# A nanobody against a Streptomyces regulatory protein

The site on this Streptomyces regulatory protein mixes two kinds of chemistry. Its strands and loops expose valine, alanine, methionine and proline beside arginine and glutamate, so a binder has to cover nonpolar surface while accommodating charges of both signs. All structures and binding outcomes here came from computation, not from measurement.

Target sequence, possibly one domain of the protein: MQGIPVDPTRLGRFMVVAPPTPRVTPEGEQRRDRDGRPQWVVAVAVRRPERRAEMVEIVVPGDPGAGLSEGMPVHLDDLECTFWAVGDRSGLSWRASAVTAVSASAAAGSSGGGRKSVASGGER

Starting nanobody (VHH), 115 residues: QVQLQESGGGLVQAGGSLRLSCAVSGITLSKYFMYWYRQAPGKQRELVAIITSFGDTFYADSAKGRFTISRDNTKNTVYLQMDNLKPEDTAVYYCNAHIAAGEYWGQGTQVTVSS

Predicted complex (target, then binder):
């Protein structure tokens, strides 16, 4: 089904809660997108004031790199949400073109450290 | 040096409960994210639960509603309370921490759930 674009700034702030892992089949084989790129999963918490934090798993193309450590604030580029239903189960799946560390010059008031990078504009 | 030691595994009947412990030395537990993973024979290791340094908890879908991660900072210990256990929960359970210089794992504790 087609993905619905989502404005991540309206969802809240995002923080890595687990290191990126390959997205695998039950047999252990890494899944690939239509372009043959290996898929990875980044688990992030969506944090907003006065609301309980929620975890979402974001599927990204290619290895997002060892620089995404737990606790790190991140940007999500080209965030999309897809509704799925199989039998009596349903849910949302999330994907982004990139998950990148929040830059101190781009993020207000953070005491953060770590690698800063500007999310590149993607050609689609 | 950082050491993680799991205990509390064993054999239990389906529907039963177990409480796993992970004793942590060499770091101040409350400053780090702590994880429980499990691995059944012939299967990939999978995430079960997370407790953040902020006290938030998160669970894999297979664990939600049945398992509870917690910690006791005075004992420097992380727990996994497992209720309503099923044969599918049979696995070696590992606690895990990611610290700036590296990744640390315990030796694992076996949980076996009989039908």
């Amino acid at each position: 089904m087609q993905g619905i674009p989502v404005d991540p700034t309206r969802l809240g702030r995002f923080m890595v809660v687990a290191p990126p892992t390959p997205r695998v089949t039950p047999e252990g084989e890494q899944r690939r997108d239509r372009d043959g790129r290996p898929q990875w999963v980044v688990a992030v918490a969506v944090r907003r004031p006065e609301r309980r934090a929620e975890m979402v798993e974001i599927v990204v193309p290619g290895d997002p790199g060892a620089g995404l450590s737990e606790g790190m604030p991140v940007h999500l580029d080209d965030l999309e949400c897809t509704f799925w239903a199989v039998g009596d189960r349903s849910g949302l799946s999330w994907r982004a073109s990139a998950v990148t560390a929040v830059s101190a010059s781009a993020a207000a008031g953070s005491s953060g450290g770590g690698r800063k990078s500007v999310a590149s504009g993607g050609e689609r | 040096q950082v050491q993680l030691q799991e205990s509390g595994g064993g054999l239990v009947q389906a529907g039963g409960s177990l409480r796993l412990s992970c004793a942590v030395s060499g770091i101040t537990l409350s400053k780090y994210f702590m994880y429980w993973y499990r691995q059944a024979p012939g299967k990939q290791r999978e995430l079960v639960a997370i407790i953040t340094s902020f006290g938030d908890t998160f669970y894999a879908d297979s664990a939600k509603g049945r398992f509870t991660i917690s910690r006791d900072n005075t004992k420097n210990t992380v727990y996994l309370q497992m209720d309503n256990l099923k044969p599918e929960d049979t696995a070696v359970y590992y606690c895990n921490a990611h610290i700036a210089a590296g990744e640390y794992w315990g030796q694992g504790t076996q949980v076996t759930v009989s039908s």

Residues are numbered sequentially along each chain, not by an antibody scheme.

In the starting binder's CDR1, Phe33 lay against target Val17 and Glu70, while Tyr35 hydrogen-bonded to the backbone of target Val17 and touched Ala18. In CDR2, Ile50 met target Val17, Phe54 met target Met15, and Phe58 covered target Val17, Ala45, Ala53, Glu54 and Met55. His98 in CDR3 rested on target Pro19 and Glu70, and framework Gln44 reached target Gly28. Each round made replacements in the best design so far, beginning with this one.

## Round 1: p.His98Arg + p.Ala100Gly

Tighter binding to the target was computed for p.His98Arg + p.Ala100Gly, and both replacements were carried forward. Binder Arg98 kept the histidine's contact with target Pro19, though not the one with Glu70. Neither alanine nor glycine at position 100 touched the target steadily. A positive charge near target Glu70 or a more flexible CDR3 may have helped, but the contacts did not explain the gain or assign it to either replacement.

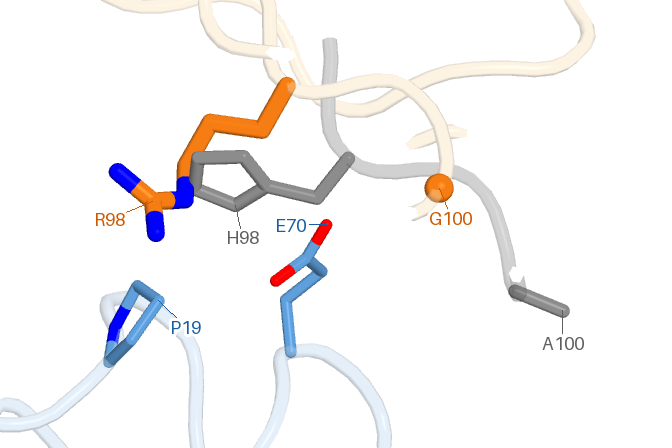
Close-up of p.His98Arg + p.Ala100Gly, with old side chains in gray, new ones in orange and target Pro19 and Glu70 in blue. Each close-up shows one of several predicted models, with close polar atoms joined by dashes; the text counts only contacts that most of the models share.

## Round 2: p.Phe58Ser

Compared with the best design so far, p.Phe58Ser produced far looser predicted binding. Binder Phe58 had covered the largely nonpolar patch of target Val17, Ala45, Ala53, Glu54 and Met55, and the variant could not be placed reliably on the target. Serine is small and polar, so it probably left that patch uncovered. Phe58 stayed.

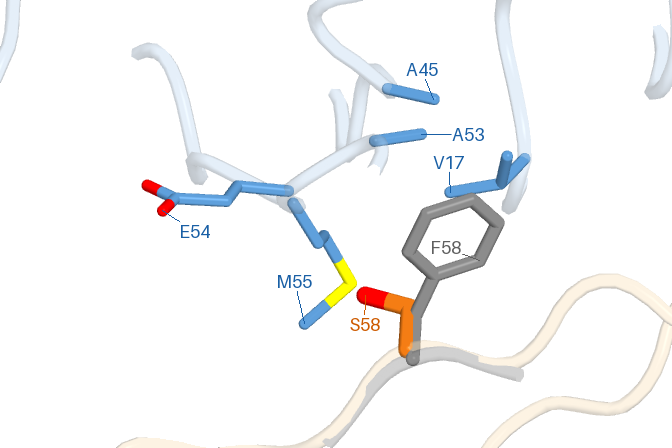
p.Phe58Ser overlaid on the earlier pose, with target Val17, Ala45, Ala53, Glu54 and Met55.

## Round 3: p.Arg98Lys

With p.Arg98Lys in place, the target was predicted to be engaged far worse than by the best design so far. Binder Arg98 had leaned on target Pro19, whereas the lysine variant had no dependable binding mode. Both residues are positive, which suggested that arginine's reach or flat guanidinium group mattered beyond its charge. Arg98 was kept.

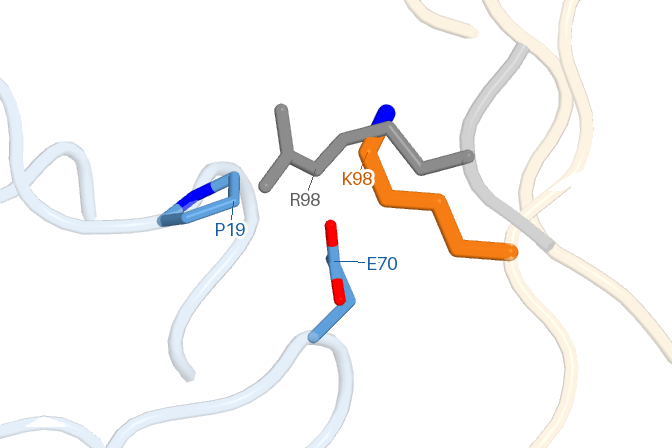
p.Arg98Lys beside target Pro19 and Glu70.

## Round 4: p.Arg98Pro

The modelled grip of the p.Arg98Pro variant loosened greatly, and it was dropped. No trustworthy complex emerged to compare with the contact between binder Arg98 and target Pro19. Proline is short and uncharged and restricts the backbone, so it may have both lost that contact and bent the base of CDR3.

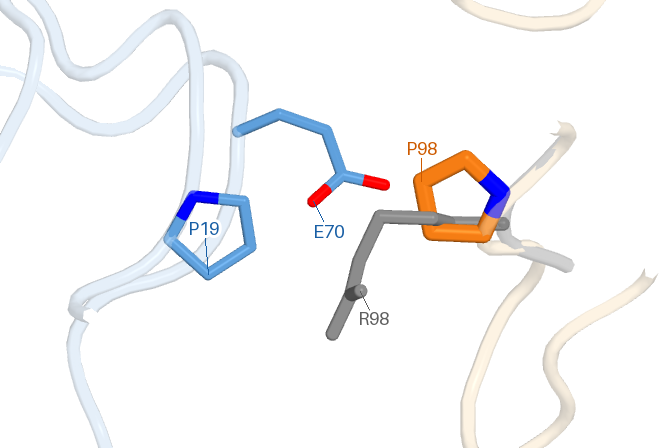
p.Arg98Pro superposed on the earlier pose, near target Pro19 and Glu70.

## Round 5: p.Asp56Asn

Predicted binding strength for p.Asp56Asn seemed far lower than for the best design so far, which stood. In that design, CDR2 residue Asp56 formed a salt bridge with target Arg47. The variant's placement was uncertain. Asparagine has nearly the same shape but is neutral, pointing to the negative charge as the useful feature.

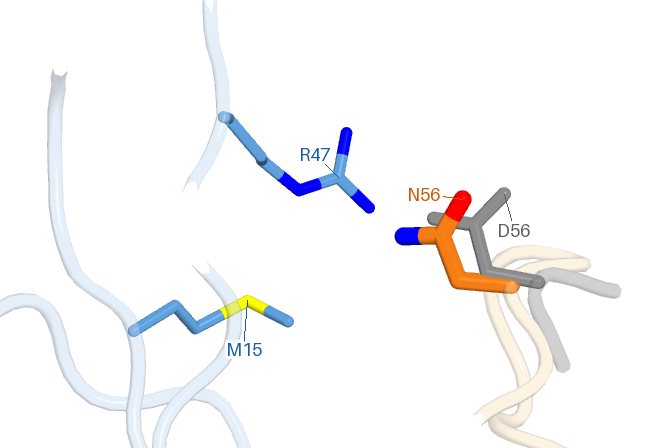
p.Asp56Asn laid over the earlier pose, with target Met15 and Arg47.

## Round 6: p.Phe58Tyr

Much weaker binding was computed for p.Phe58Tyr, and it was not kept. The variant found no convincing fit, although it retained the ring that had covered target Val17, Ala45 and their neighbours. The added hydroxyl may have been too bulky there, or costly to bury without a hydrogen-bond partner.

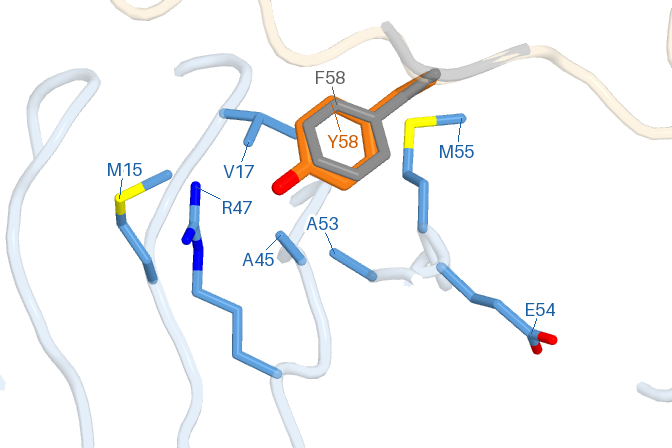
p.Phe58Tyr on the earlier pose, among target Met15, Val17, Ala45, Arg47 and Ala53 to Met55.

## Round 7: p.Ile50Phe + p.Phe58Leu

Together, p.Ile50Phe + p.Phe58Leu produced far looser predicted binding than the best design so far, and the pair was discarded. Binder Ile50 and Phe58 had both touched target Val17. The replacements enlarged one nonpolar side chain and shrank the other, leaving no reliable pose. This round alone could not show which was responsible.

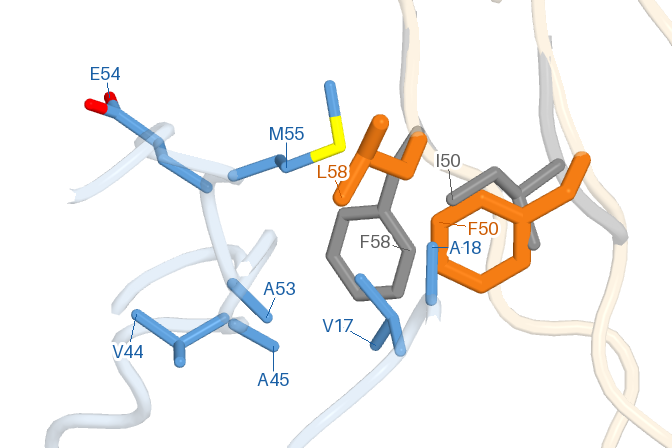
p.Ile50Phe + p.Phe58Leu overlaid on the earlier pose, with target Val17, Ala18, Val44, Ala45 and Ala53 to Met55.

## Round 8: p.Tyr35Phe

With p.Tyr35Phe in place, modelled engagement of the target was far worse, so Tyr35 remained. The binder's tyrosine had hydrogen-bonded to the backbone of target Val17 and touched Ala18. Removing only its hydroxyl left the binder without a settled position. That hydrogen bond probably anchored CDR1 and satisfied a target backbone group that would otherwise be buried unpaired.

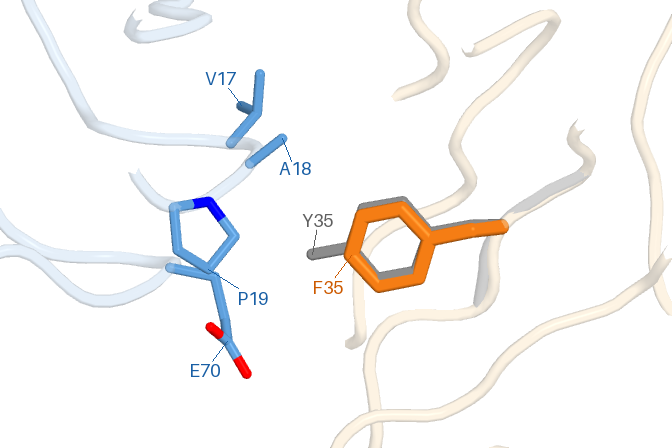
p.Tyr35Phe superposed on the earlier pose, beside target Val17, Ala18, Pro19 and Glu70.

## Round 9: p.Tyr35His + p.Phe58Asn

The predicted grip of the p.Tyr35His + p.Phe58Asn variant loosened sharply, and neither replacement was kept. No credible complex was obtained. Histidine can form hydrogen bonds but may have been too short to reach the backbone of target Val17, while asparagine put a polar amide where binder Phe58 had covered nonpolar surface. Either could have caused the loss.

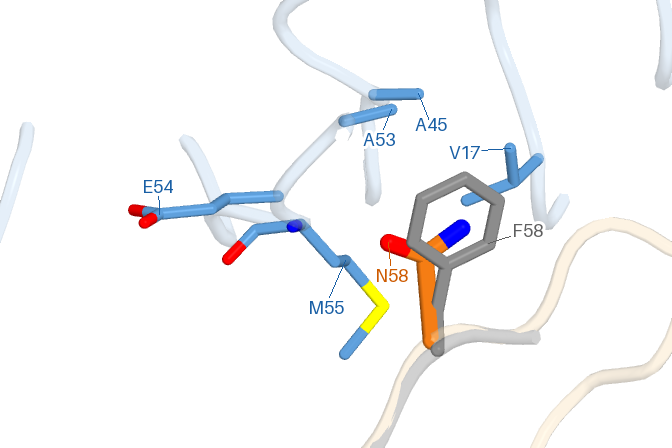
The p.Phe58Asn replacement on the earlier pose, with target Val17, Ala45 and Ala53 to Met55.

## Round 10: p.Tyr35Ile

Computed binding strength for p.Tyr35Ile seemed far below that of the best design so far, and the variant, which could not be docked convincingly, was set aside. Isoleucine offered nonpolar surface for target Ala18 but no hydrogen bond for the Val17 backbone. As with phenylalanine, hydrophobicity alone appeared insufficient.

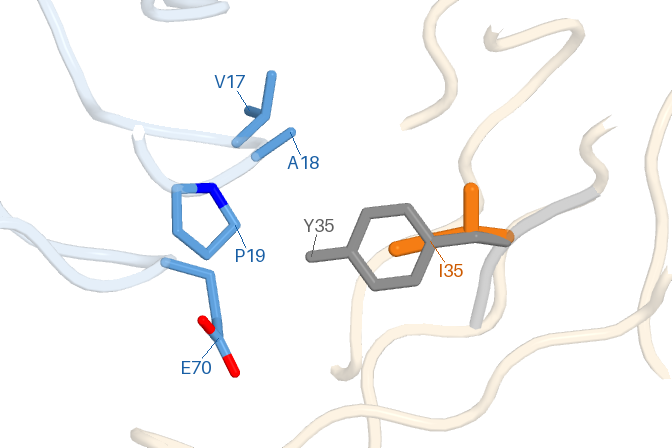
p.Tyr35Ile laid over the earlier pose, near target Val17, Ala18, Pro19 and Glu70.

## Round 11: p.Asp56Gln

Weaker binding was computed for p.Asp56Gln, though the drop was less severe than with asparagine. The variant's pose was again uncertain. Glutamine is longer than aspartate and can form hydrogen bonds, but being neutral it could not reproduce the salt bridge to target Arg47. Binder Asp56 was retained.

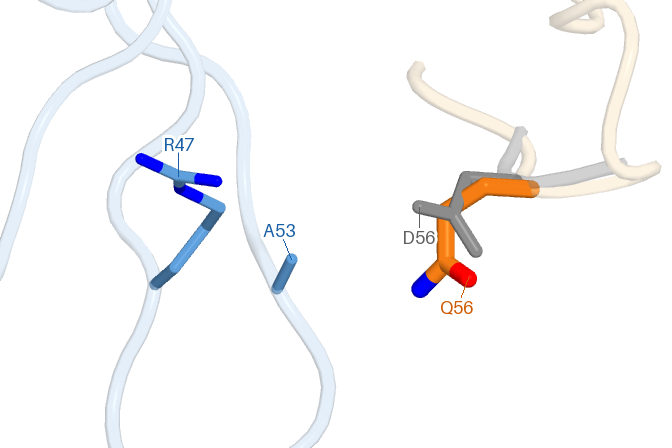
p.Asp56Gln beside target Arg47 and Ala53.

## Round 12: p.Phe33Tyr + p.Phe58Asn

Relative to the best design so far, p.Phe33Tyr + p.Phe58Asn produced much looser predicted binding and went no further. Binder Phe33 had lain against target Val17, Glu70 and Gly71, and Phe58 had also touched Val17. The variant had no dependable pose. Both replacements added polarity around the same target valine, a plausible cause, but their effects could not be separated.

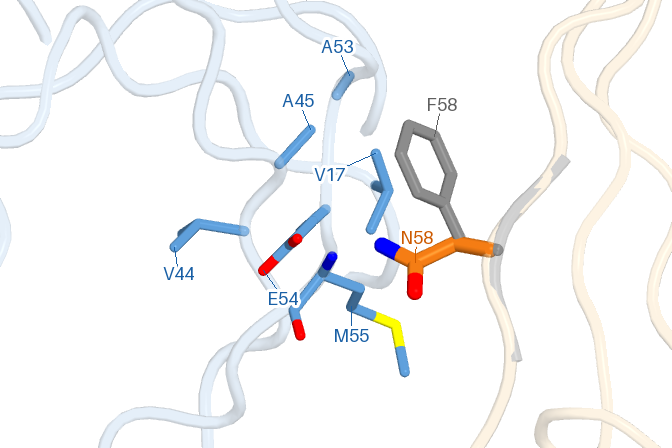
The p.Phe58Asn replacement overlaid on the earlier pose, with target Val17, Val44, Ala45 and Ala53 to Met55.

## Round 13: p.Ile50Phe

With p.Ile50Phe alone, the target was predicted to be engaged far worse, and Ile50 stayed. The binder's isoleucine had fitted against target Val17, whereas the variant could not be positioned with confidence. A rigid ring probably overcrowded this spot. The replacement was thus enough by itself to produce a loss like that of round 7.

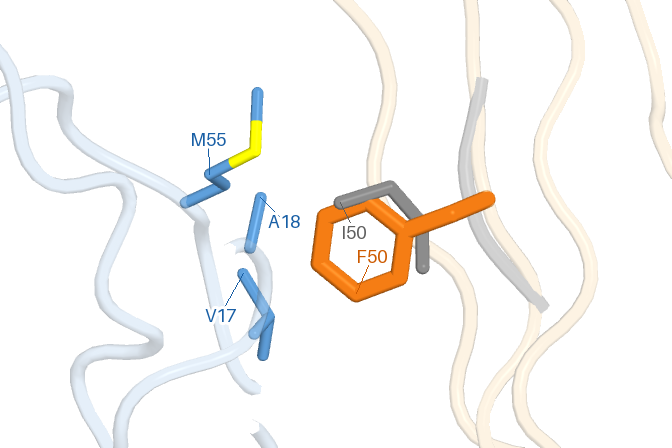
p.Ile50Phe superposed on the earlier pose, with target Val17, Ala18 and Met55.

## Round 14: p.Phe58Tyr + p.Arg98Trp

The modelled grip of the p.Phe58Tyr + p.Arg98Trp variant slackened greatly, and it was dropped. It had no reliable binding mode. Tyrosine at binder position 58 had already been unfavorable alone. A bulky, neutral tryptophan in place of the arginine on target Pro19 brought no rescue, though its own effect remained unknown.

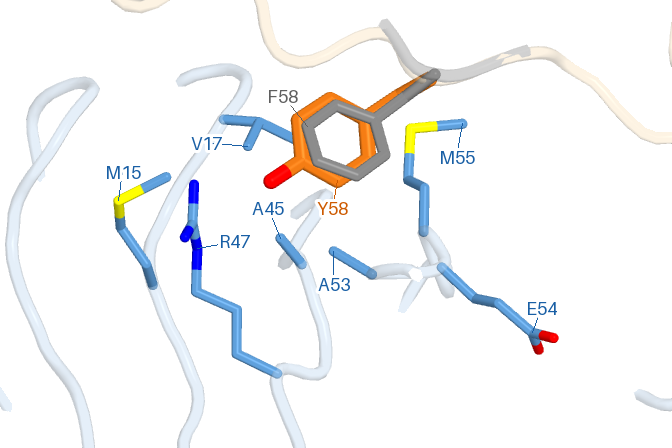
The p.Phe58Tyr replacement on the earlier pose, among target Met15, Val17, Ala45, Arg47 and Ala53 to Met55.

## Round 15: p.Phe58Leu

Predicted binding strength for p.Phe58Leu seemed higher than for the best design so far, and it was carried forward. Binder Leu58 kept the contacts with target Val17, Ala45, Ala53 and Glu54, while that with Met55 lapsed. Elsewhere, binder Phe54 picked up contact with target Met15, and binder Asp56 with target Ala53. Leucine is nonpolar but smaller than phenylalanine, and may have let CDR2 settle closer. Its benefit here also pointed to p.Ile50Phe as the source of the loss in round 7.

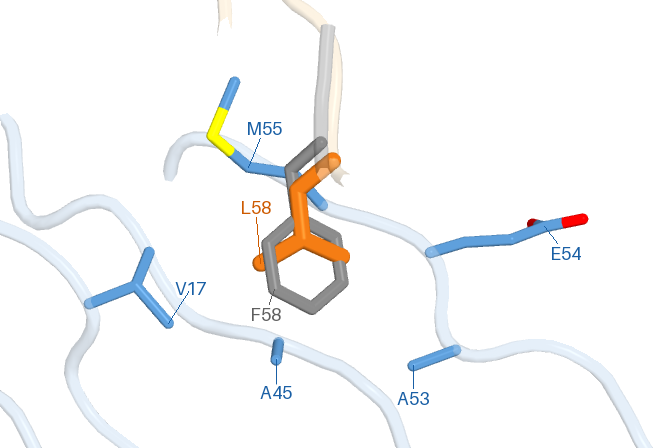
p.Phe58Leu against target Val17, Ala45, Ala53, Glu54 and Met55.

## Round 16: p.Ile99Lys

Tighter binding was computed for p.Ile99Lys, which joined the best design so far. Binder Ile99 in CDR3 had made no steady contact with the target. Lys99 hydrogen-bonded through its backbone to target Glu70, as did the neighbouring Gly100, while binder Arg98 lost a packing contact that it had by then made with Glu70. Because the new bonds used the main chain, lysine probably acted by repositioning the loop, perhaps helped by its positive charge near the glutamate.

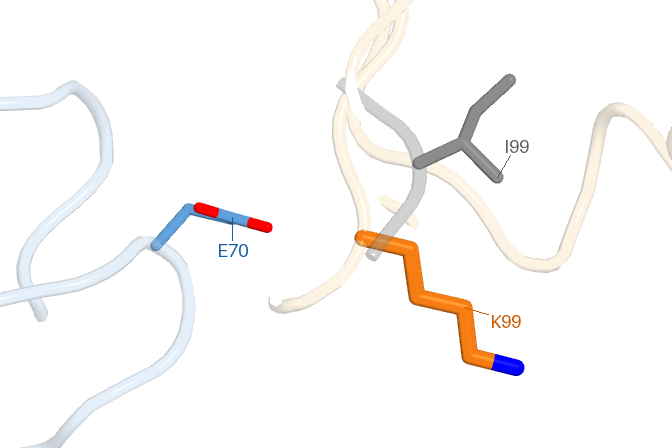
p.Ile99Lys beside target Glu70.

## Round 17: p.Phe33Tyr + p.Thr57Arg

Compared with the best design so far, p.Phe33Tyr + p.Thr57Arg produced looser predicted binding and was not kept. Binder Tyr33 still touched target Val17 and Glu70 and hydrogen-bonded to the Gly71 backbone, but lost phenylalanine's contact with Met15. In CDR2, Thr57 had hydrogen-bonded to target Arg52, whereas Arg57 only grazed target Ala53, possibly repelled by the like charge of Arg52. The binder shifted, and its Leu58 lost the contact with target Met55 seen in the best design so far. The new hydrogen bond apparently did not repay these losses.

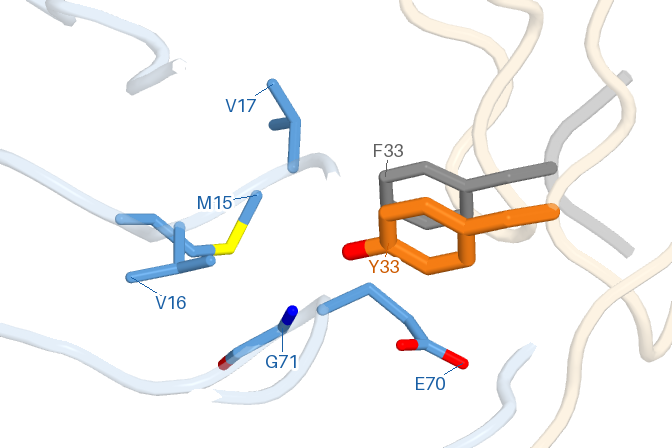
The p.Phe33Tyr replacement with target Met15, Val16, Val17, Glu70 and Gly71.

## Round 18: p.Phe33Tyr

With only p.Phe33Tyr in place, modelled engagement was far worse than for the best design so far, so Phe33 remained. The variant had no settled pose. Binder Phe33 sat among target Met15, Val17, Glu70 and Gly71, where a hydroxyl may not fit unless the binder moves. The contacts did not explain why the loss was milder alongside p.Thr57Arg.

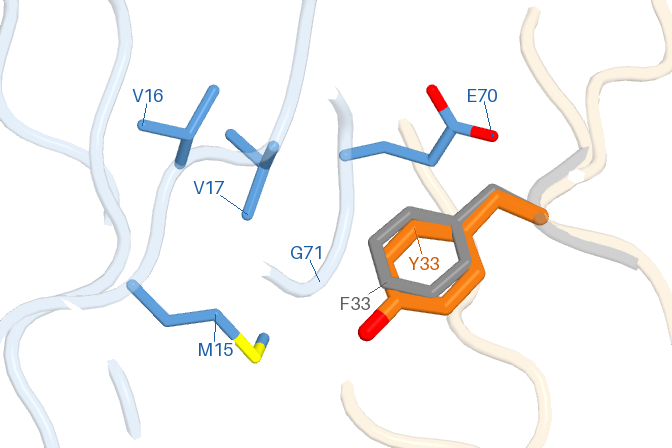
p.Phe33Tyr overlaid on the earlier pose, with target Met15 to Val17, Glu70 and Gly71.

## Round 19: p.Phe33Tyr + p.Glu103Asp

The predicted grip of the p.Phe33Tyr + p.Glu103Asp variant loosened greatly, and it too was discarded. No trustworthy complex emerged. Binder Glu103 in CDR3 had made no steady target contact, and shortening it preserved its charge. The tyrosine, already unfavorable alone, was the likelier cause.

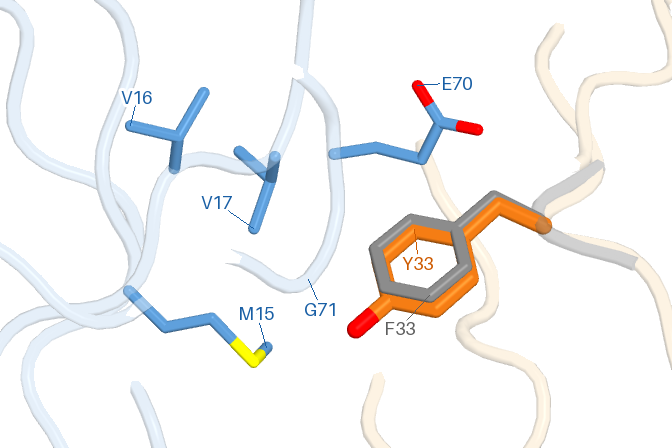
The p.Phe33Tyr replacement superposed on the earlier pose, with target Met15 to Val17, Glu70 and Gly71.

## The final design

The best design overall came from round 16 and carried p.Phe58Leu + p.His98Arg + p.Ile99Lys + p.Ala100Gly. Its predicted binding was far better than that of the starting nanobody, although the modelled interface was only moderately confident.

Final sequence: QVQLQESGGGLVQAGGSLRLSCAVSGITLSKYFMYWYRQAPGKQRELVAIITSFGDTLYADSAKGRFTISRDNTKNTVYLQMDNLKPEDTAVYYCNARKGAGEYWGQGTQVTVSS

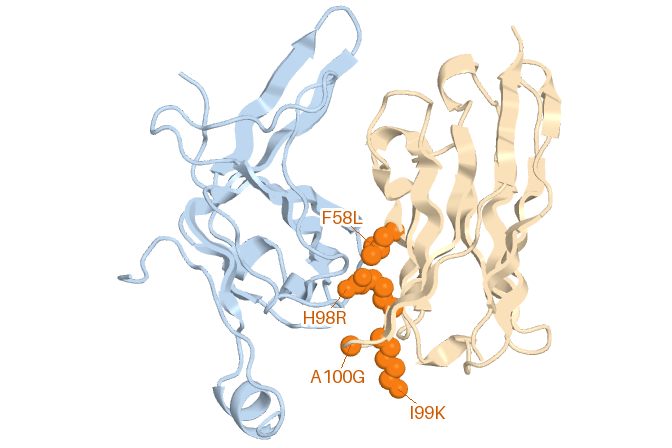
The whole final complex, with the target in pale blue, the binder in pale orange and side chains that differ from the start as orange spheres.

## What this target wants from a binder

The predictions favored closely fitted nonpolar side chains around target Val17: binder Phe33, Ile50 and Leu58, the last also covering target Ala45 and Ala53 to Met55. Beside them, Tyr35 supplied a hydroxyl for the target's Val17 backbone. Binder Phe54 on target Met15, and framework Leu47 and Gln44 on target Met55 and Val24 respectively, extended the interface but were never varied.

Around this core, the predictions favored complementary polar groups. Binder Asp56 paired with target Arg47, and Thr57 hydrogen-bonded to target Arg52. In the final model, binder Arg98 lay on target Pro19 and formed a salt bridge with Glu70, which also took hydrogen bonds from the backbone of binder Lys99 and Gly100.

The binder changes to avoid, by these predictions, were an added hydroxyl at 33, loss of the tyrosine at 35, a phenylalanine ring at 50, a neutral amide at 56, serine or tyrosine at 58, and lysine or proline at 98. Even conservative replacements often brought large computed losses, so shape appeared to matter as much as chemical class.